Variants of a minibinder against a Salmonella conjugal transfer protein

The target was a conjugal transfer protein from Salmonella.

Target sequence: MKFYFVAVVMFFFVVNSAYAEKNKVDPNDPCDVYFCMAGMVYGNKSECQPAIKKFFSIQSFKKHHRFNPSKTFRERSKFLGQCSTADPAHVSKIMSKFGRMKG

Starting binder sequence: DSETEIEIRDLIRMIEALIKEVKSERKREKFENLLRRAKKLQKRNRKLDEEIKREGKSKKSERKLDKIEDELDEAYDEHQKIFLSN

Folding the sequences together gives this model.
Amino acid sequence: MKFYFVAVVMFFFVVNSAYAEKNKVDPNDPCDVYFCMAGMVYGNKSECQPAIKKFFSIQSFKKHHRFNPSKTFRERSKFLGQCSTADPAHVSKIMSKFGRMKG
Amino acid sequence: DSETEIEIRDLIRMIEALIKEVKSERKREKFENLLRRAKKLQKRNRKLDEEIKREGKSKKSERKLDKIEDELDEAYDEHQKIFLSN
Repeated sequence: MKFYFVAVVMFFFVVNSAYAEKNKVDPNDPCDVYFCMAGMVYGNKSECQPAIKKFFSIQSFKKHHRFNPSKTFRERSKFLGQCSTADPAHVSKIMSKFGRMKG
Repeated sequence: DSETEIEIRDLIRMIEALIKEVKSERKREKFENLLRRAKKLQKRNRKLDEEIKREGKSKKSERKLDKIEDELDEAYDEHQKIFLSN
């Protein structure tokens, strides 16, 4: 009976810690960036500013500081593609809307 | 197709998609104006591409291309400004 109490407390503590760590968006995590960019397409919102900022910060330029939308598209696509759980149809929609945009 | 033609086409497609989805009538009107600019730029680029195919590169055609590329860069900037505006 007394050993059950210790085991229950340890389990509860571990579960709570995992939830706390998941509340922050990590702009270096391609899945967090994918989720936030999908929210922009499909009308979800909110604590996504760092991830959205990261997506648009991926930019390439030509000579004379002209924006390179084709290379920018490829670099953003490569970054999102690192998220193995991302839905390819959603990635395609994100990229069609935002992939070439000067951010 | 040339890199410039591809980039003009991609800009046009982005603007067309946004016109369908944007809720602000003011933003939609600005995107429609930019779309007209981008389509005019596309016609000029296609004419220049045909000129270069027919006659080869020249100092004159290089100046025309440089102007088209500057205007294309300005159009991408304007797209961003409209998208981010209130």

All structures and binding outcomes here were predicted by computer rather than measured.

The first design, Asp70→Glu/Gln80→Thr, was predicted to stabilize the complex greatly. Both positions lay on the binder's third helix. Asp70 had formed a salt bridge with target Arg66, which Glu70 only grazed. Gln80 had rested on target Lys102 and hydrogen-bonded to the backbone there and at Gly103; the shorter threonine kept the Lys102 bond and packed against target Met101. Binder Asp73 also gained a salt bridge to Lys102. This design alone could not separate the substitutions, and both entered the parent sequence.

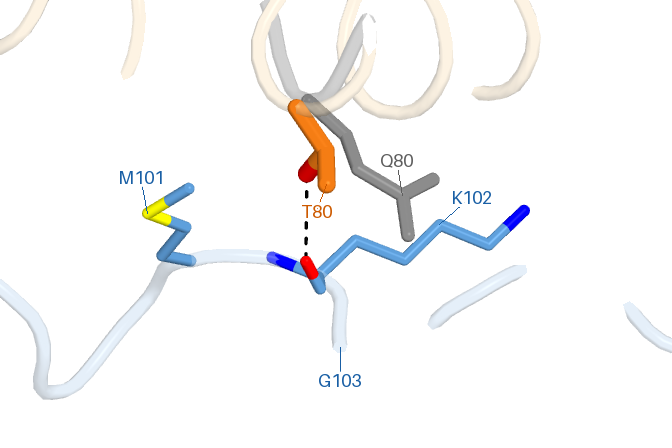
Gln80→Thr beside target Met101, Lys102 and Gly103, with the old side chain gray, the new one orange and target residues blue. In every panel, a dashed line is a polar contact in that particular model; the text goes by what most predictions agree on, which may be fewer bonds.

The binder bearing Glu70→Lys was predicted to stick about as well as the parent sequence, which was retained. Either side chain only brushed target Arg66, probably too lightly for the charge reversal to matter.

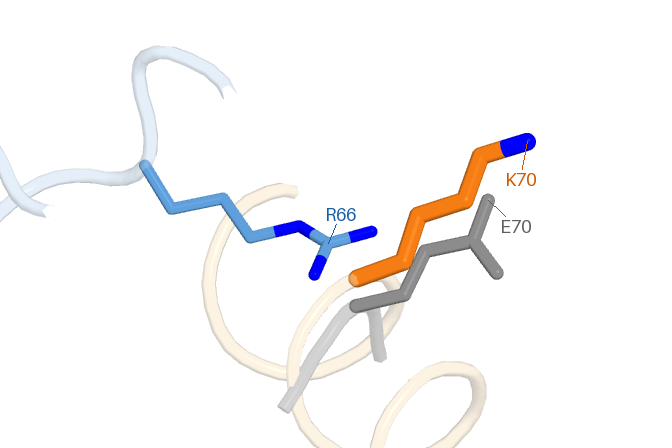
Glu70→Lys beside target Arg66.

Met14→Tyr/Glu70→Ala weakened the modelled interaction and was dropped. On the binder's first helix, Met14 had leaned on target Arg100. Tyrosine spread across target Ser96, Lys97, Arg100 and Met101 and hydrogen-bonded to the backbone of Gly99 and Arg100. Ala70 stayed marginal to target Arg66, while binder Glu69 lost its salt bridge to that arginine. The broader contacts did not explain the decline, and either substitution could have contributed.

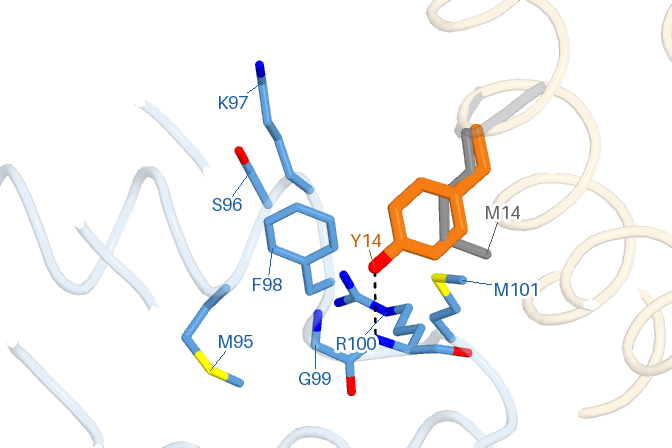
Met14→Tyr against the target stretch from Met95 to Met101.

With Glu21→Gly, the predicted grip on the target loosened sharply. Glu21, on the first helix, had formed a salt bridge with target Lys97, whereas glycine made no lasting contact. The bridge from binder Glu69 to target Arg66 also disappeared. Losing the charge pair at Lys97 was a likely cause, perhaps compounded by glycine's tendency to destabilize helices. Glu21 stayed.

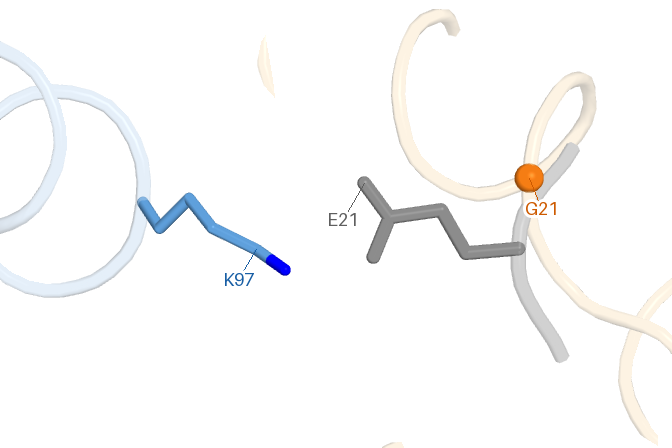
Glu21→Gly beside target Lys97.

For Glu70→Asp/Tyr76→Met, computed affinity fell far below that of the parent sequence, and neither substitution was kept. Asp70 recovered its salt bridge with target Arg66, although binder Asp73 stopped packing against that residue. On the third helix, Tyr76 had lain against target Phe67 and Pro69; methionine reached both, and Lys102 as well. An aromatic ring suits phenylalanine and proline neighbors, so a flexible chain may have been a poor replacement, though it was not tested alone.

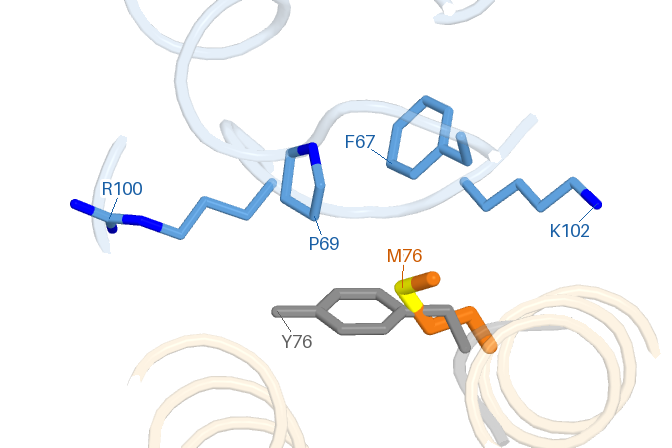
Tyr76→Met among target Phe67, Pro69, Arg100 and Lys102.

Introducing Leu84→Phe gave tighter predicted binding. Leucine, near the end of the third helix, had no persistent contact with the target, but phenylalanine reached target Phe56 and Met101. The larger ring presumably covered hydrophobic surface that leucine had left exposed. Phe84 joined the parent sequence.

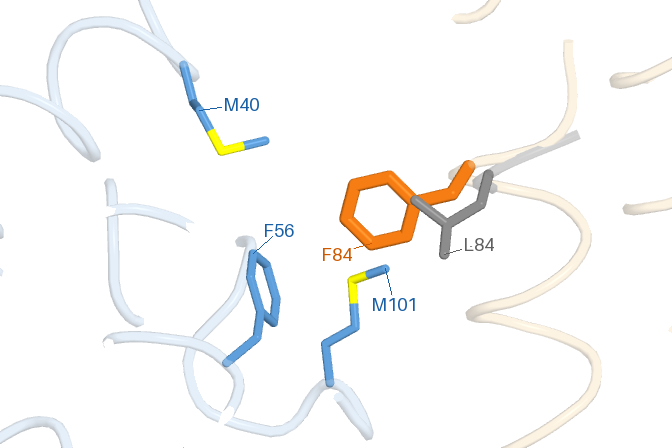
Leu84→Phe with target Met40, Phe56 and Met101.

Phe84→Val destabilized the modelled complex, so phenylalanine remained. The small, branched valine lost hold of target Phe56 and Met101. Nearby packing suffered too, as binder Thr80 parted from target Met101 and binder Phe83 from target Met40. This fitted the idea that position 84 needed a large side chain to reach the patch.

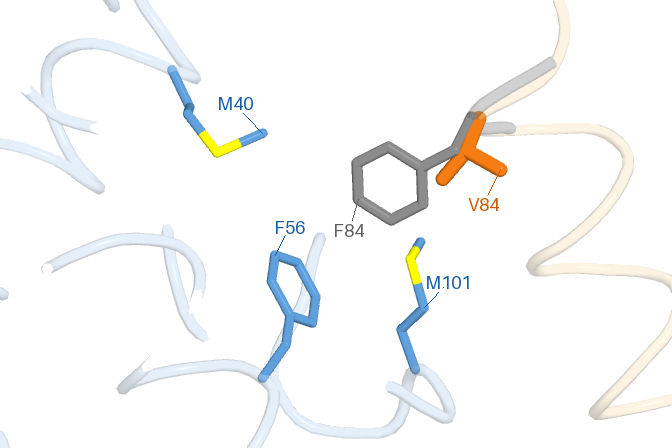
Phe84→Val with target Met40, Phe56 and Met101.

The binder carrying Leu18→Glu was predicted to hold the target better than the parent sequence, and replaced it. Leu18, on the first helix, had made no stable contact, and glutamate only skimmed target Lys97. Elsewhere, binder Met14 gained packing against target Met101, and binder Phe83 against Lys97. A negative charge near that lysine may have helped, as may the added packing, but no salt bridge from Glu18 appeared.

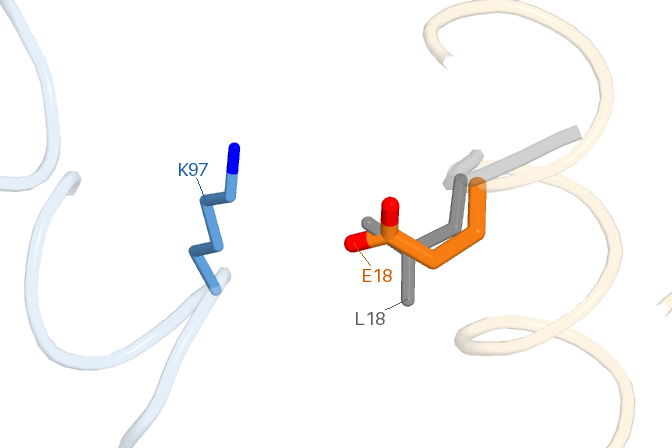
Leu18→Glu beside target Lys97.

Glu18→Ile/Phe83→Leu greatly weakened the predicted interaction and was set aside. In the parent sequence, Glu18 lay near target Lys97, and Phe83 on the third helix sat against target Lys97, Phe98 and Met101. The variant could not be placed reliably on the target, so its contacts could not be read. Loss of the charge, the ring or both might have been responsible.

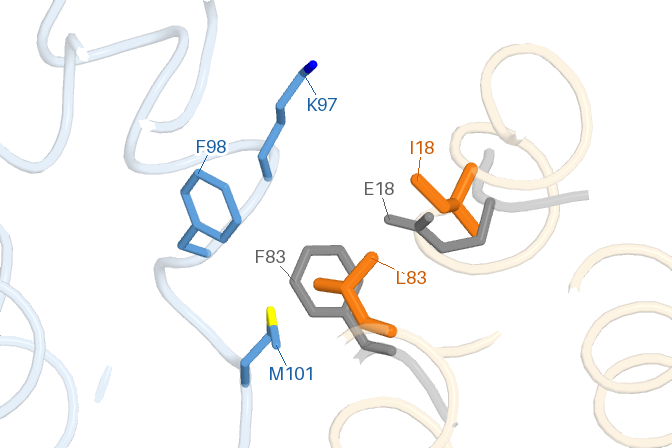
Glu18→Ile/Phe83→Leu with target Lys97, Phe98 and Met101.

The computed grip of the Glu70→Asp variant neither tightened nor loosened appreciably, and Glu70 stayed. Aspartate turned a glancing contact with target Arg66 into a salt bridge, to no evident benefit. This suggested that Gln80→Thr had driven the first design's gain, and Tyr76→Met the loss in its own pair, although the surrounding sequence had since changed.

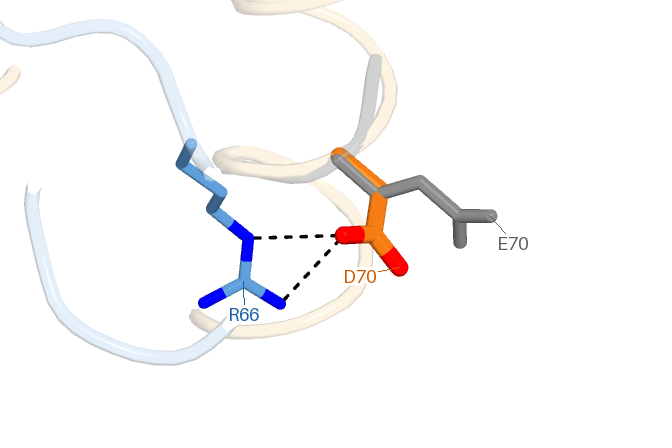
Glu70→Asp beside target Arg66.

With Glu69→Leu, predicted affinity showed no real departure from the parent sequence, which was kept. Leucine at this third-helix position still lay against target Arg66 but could not form glutamate's salt bridge. Packing of binder Met14 on target Met101 and binder Phe83 on target Lys97 also lapsed. These contacts seemed dispensable here, which made that packing a less convincing explanation for the benefit of Glu18.

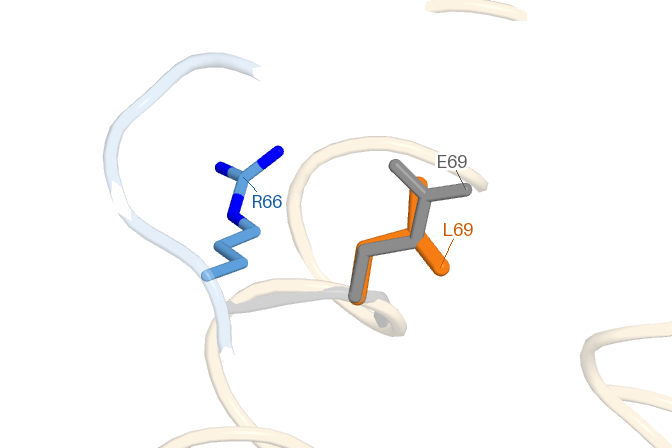
Glu69→Leu beside target Arg66.

When Glu70→Gln was introduced, modelled binding held about steady. The neutral amide hydrogen-bonded to target Arg66, which glutamate had scarcely reached. Position 70 again appeared indifferent to charge, and the substitution was not carried forward.

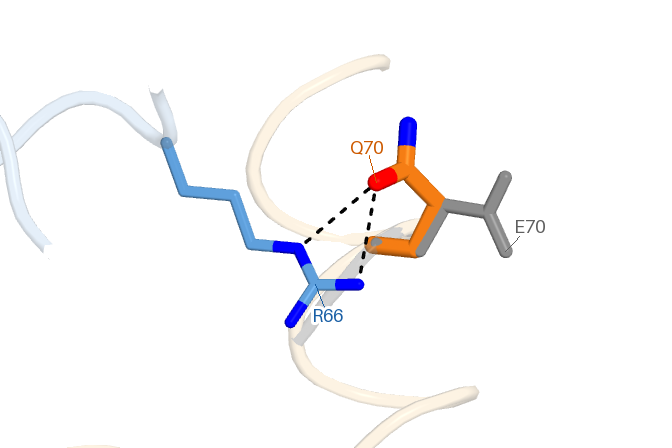
Glu70→Gln beside target Arg66.

Thr80→Val was predicted to destabilize the complex and was not adopted. Valine, nearly the same shape as threonine, still packed against target Met101 and Lys102, but the hydrogen bond to the Lys102 backbone was gone. Binder Phe84 also slipped off Met101. The comparison pointed to threonine's hydroxyl, which probably helped fix the target loop against the third helix.

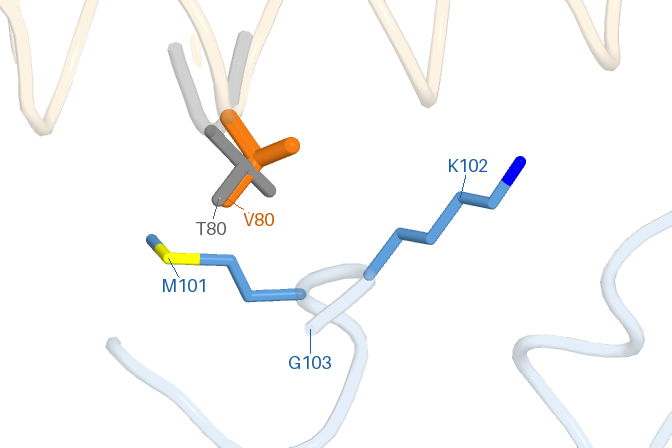
Thr80→Val with target Met101, Lys102 and Gly103.

The binder bearing Val22→Ala was expected to stick about as well as the parent sequence. Position 22 lay in a loop after the first helix, where neither residue engaged the target consistently, so trimming it presumably cost little. Valine was retained.

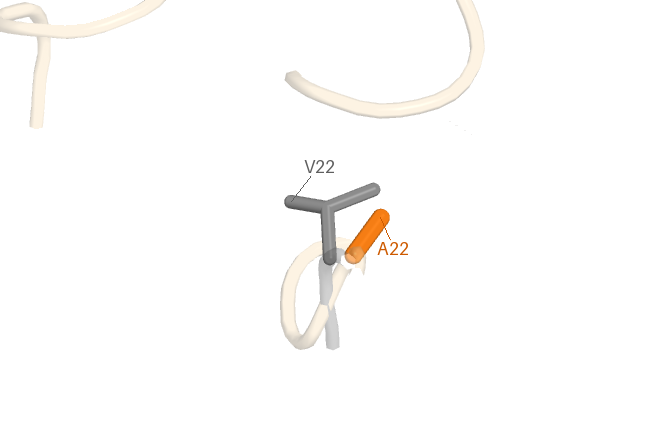
Val22→Ala, with no target residue near enough to be drawn.

Glu70→Asp/Asp73→Asn left the predicted interaction essentially alone, and the parent sequence stood. Asp70 again paired with target Arg66. On the third helix, Asn73 preserved aspartate's packing against Arg66 and its hydrogen bond to the backbone of target Phe67, but lost the salt bridge to target Lys102. Binder Met14 and Phe83 came away from target Met101 and Lys97, respectively. Since Asp70 alone had made little difference, the charge at position 73 appeared unnecessary.

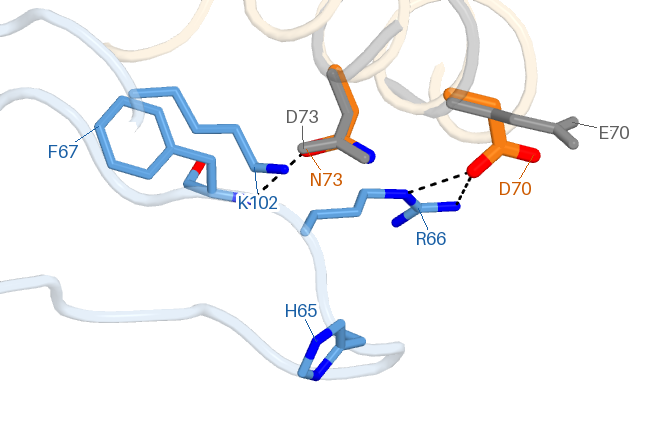
Glu70→Asp/Asp73→Asn with target His65, Arg66, Phe67 and Lys102.

The modelled grip of the Asp77→His variant was about unchanged, and it was not taken forward. Asp77, on the third helix, had packed against target Lys102 and formed a salt bridge with it. Histidine hardly met the lysine, and binder Phe84 lost contact with target Met101. Binder Asp73 still paired with Lys102, which may have cushioned the loss.

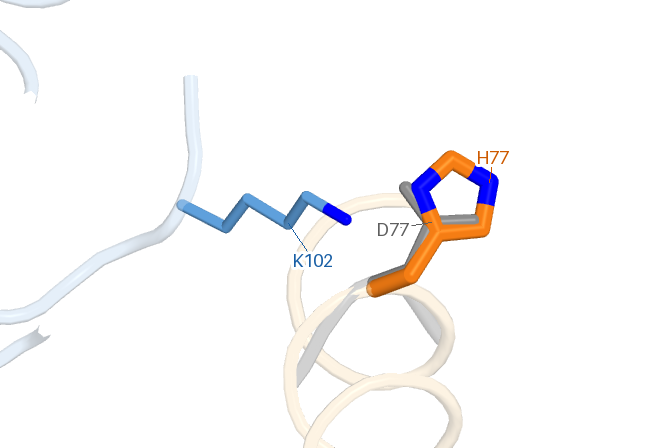
Asp77→His beside target Lys102.

For Met14→Tyr/Phe84→Val, predicted affinity declined steeply from the parent sequence, and the design was discarded. Tyr14 kept methionine's packing against target Arg100 and Met101, added Lys97, and hydrogen-bonded to the backbone of Ser96, Gly99 and Arg100. Binder Glu69 gained a salt bridge to target Lys62. However, Val84 gave up target Met40, Phe56 and Met101, and binder Phe83 lost target Lys97 and Phe98. Valine had already been harmful alone and probably contributed here; tyrosine's share remained uncertain because it was never tried alone.

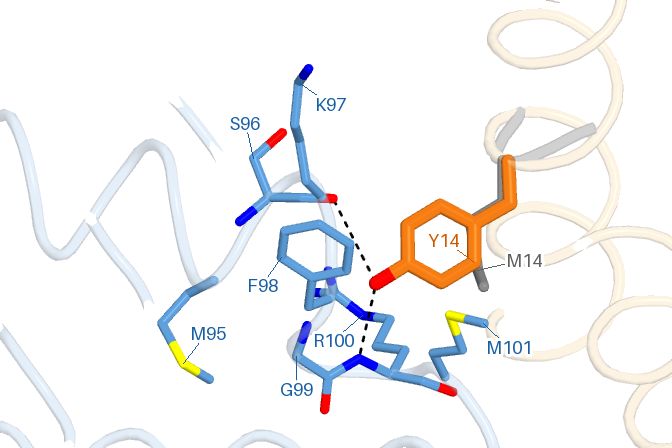
Met14→Tyr alongside target residues Met95 through Met101.

The best design overall carried Leu18→Glu/Asp70→Glu/Gln80→Thr/Leu84→Phe. It was predicted to bind far better than the starting binder, with a confidently modelled interface.

Final binder sequence: DSETEIEIRDLIRMIEAEIKEVKSERKREKFENLLRRAKKLQKRNRKLDEEIKREGKSKKSERKLDKIEEELDEAYDEHTKIFFSN

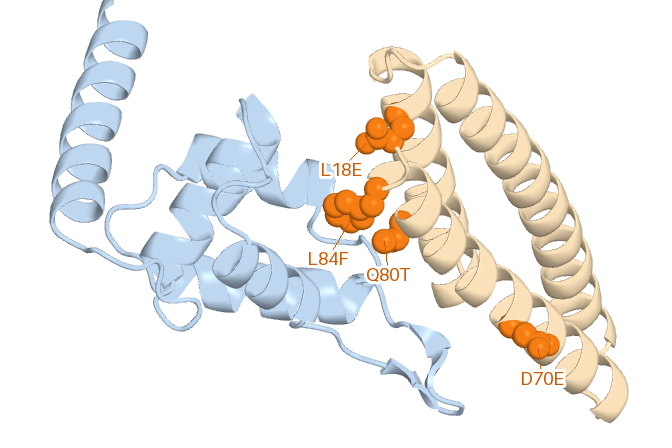
The whole final complex, with the target pale blue, the binder pale orange and side chains that differ from the start as orange spheres.

Taken together, the predictions favored aromatic side chains on the binder's third helix: Phe84 against target Met40, Phe56 and Met101, probably Tyr76 against target Phe67 and Pro69, and less certainly Phe83 against target Lys97, Phe98 and Met101. At binder position 80 they favored threonine, which combined compact packing with a hydrogen bond to the target's Lys102 backbone. On the first helix they favored glutamates at 18 and 21, near target Lys97, and gave no reason to replace Met14 against target Arg100 and Met101.

Binder positions 22, 69, 70, 73 and 77 tolerated change, and their individual salt bridges to target Arg66 or Lys102, where present, seemed to matter little. Binder Glu7, Asp10 and Asp66 paired with target Lys62, Arg100 and Arg66, respectively, but were never varied. The predictions argued against glycine at binder position 21, valine at 80 or 84, and trading the interface rings for aliphatic chains. They also warned against judging a design by added contacts, since both Tyr14 designs made new ones and still fared worse.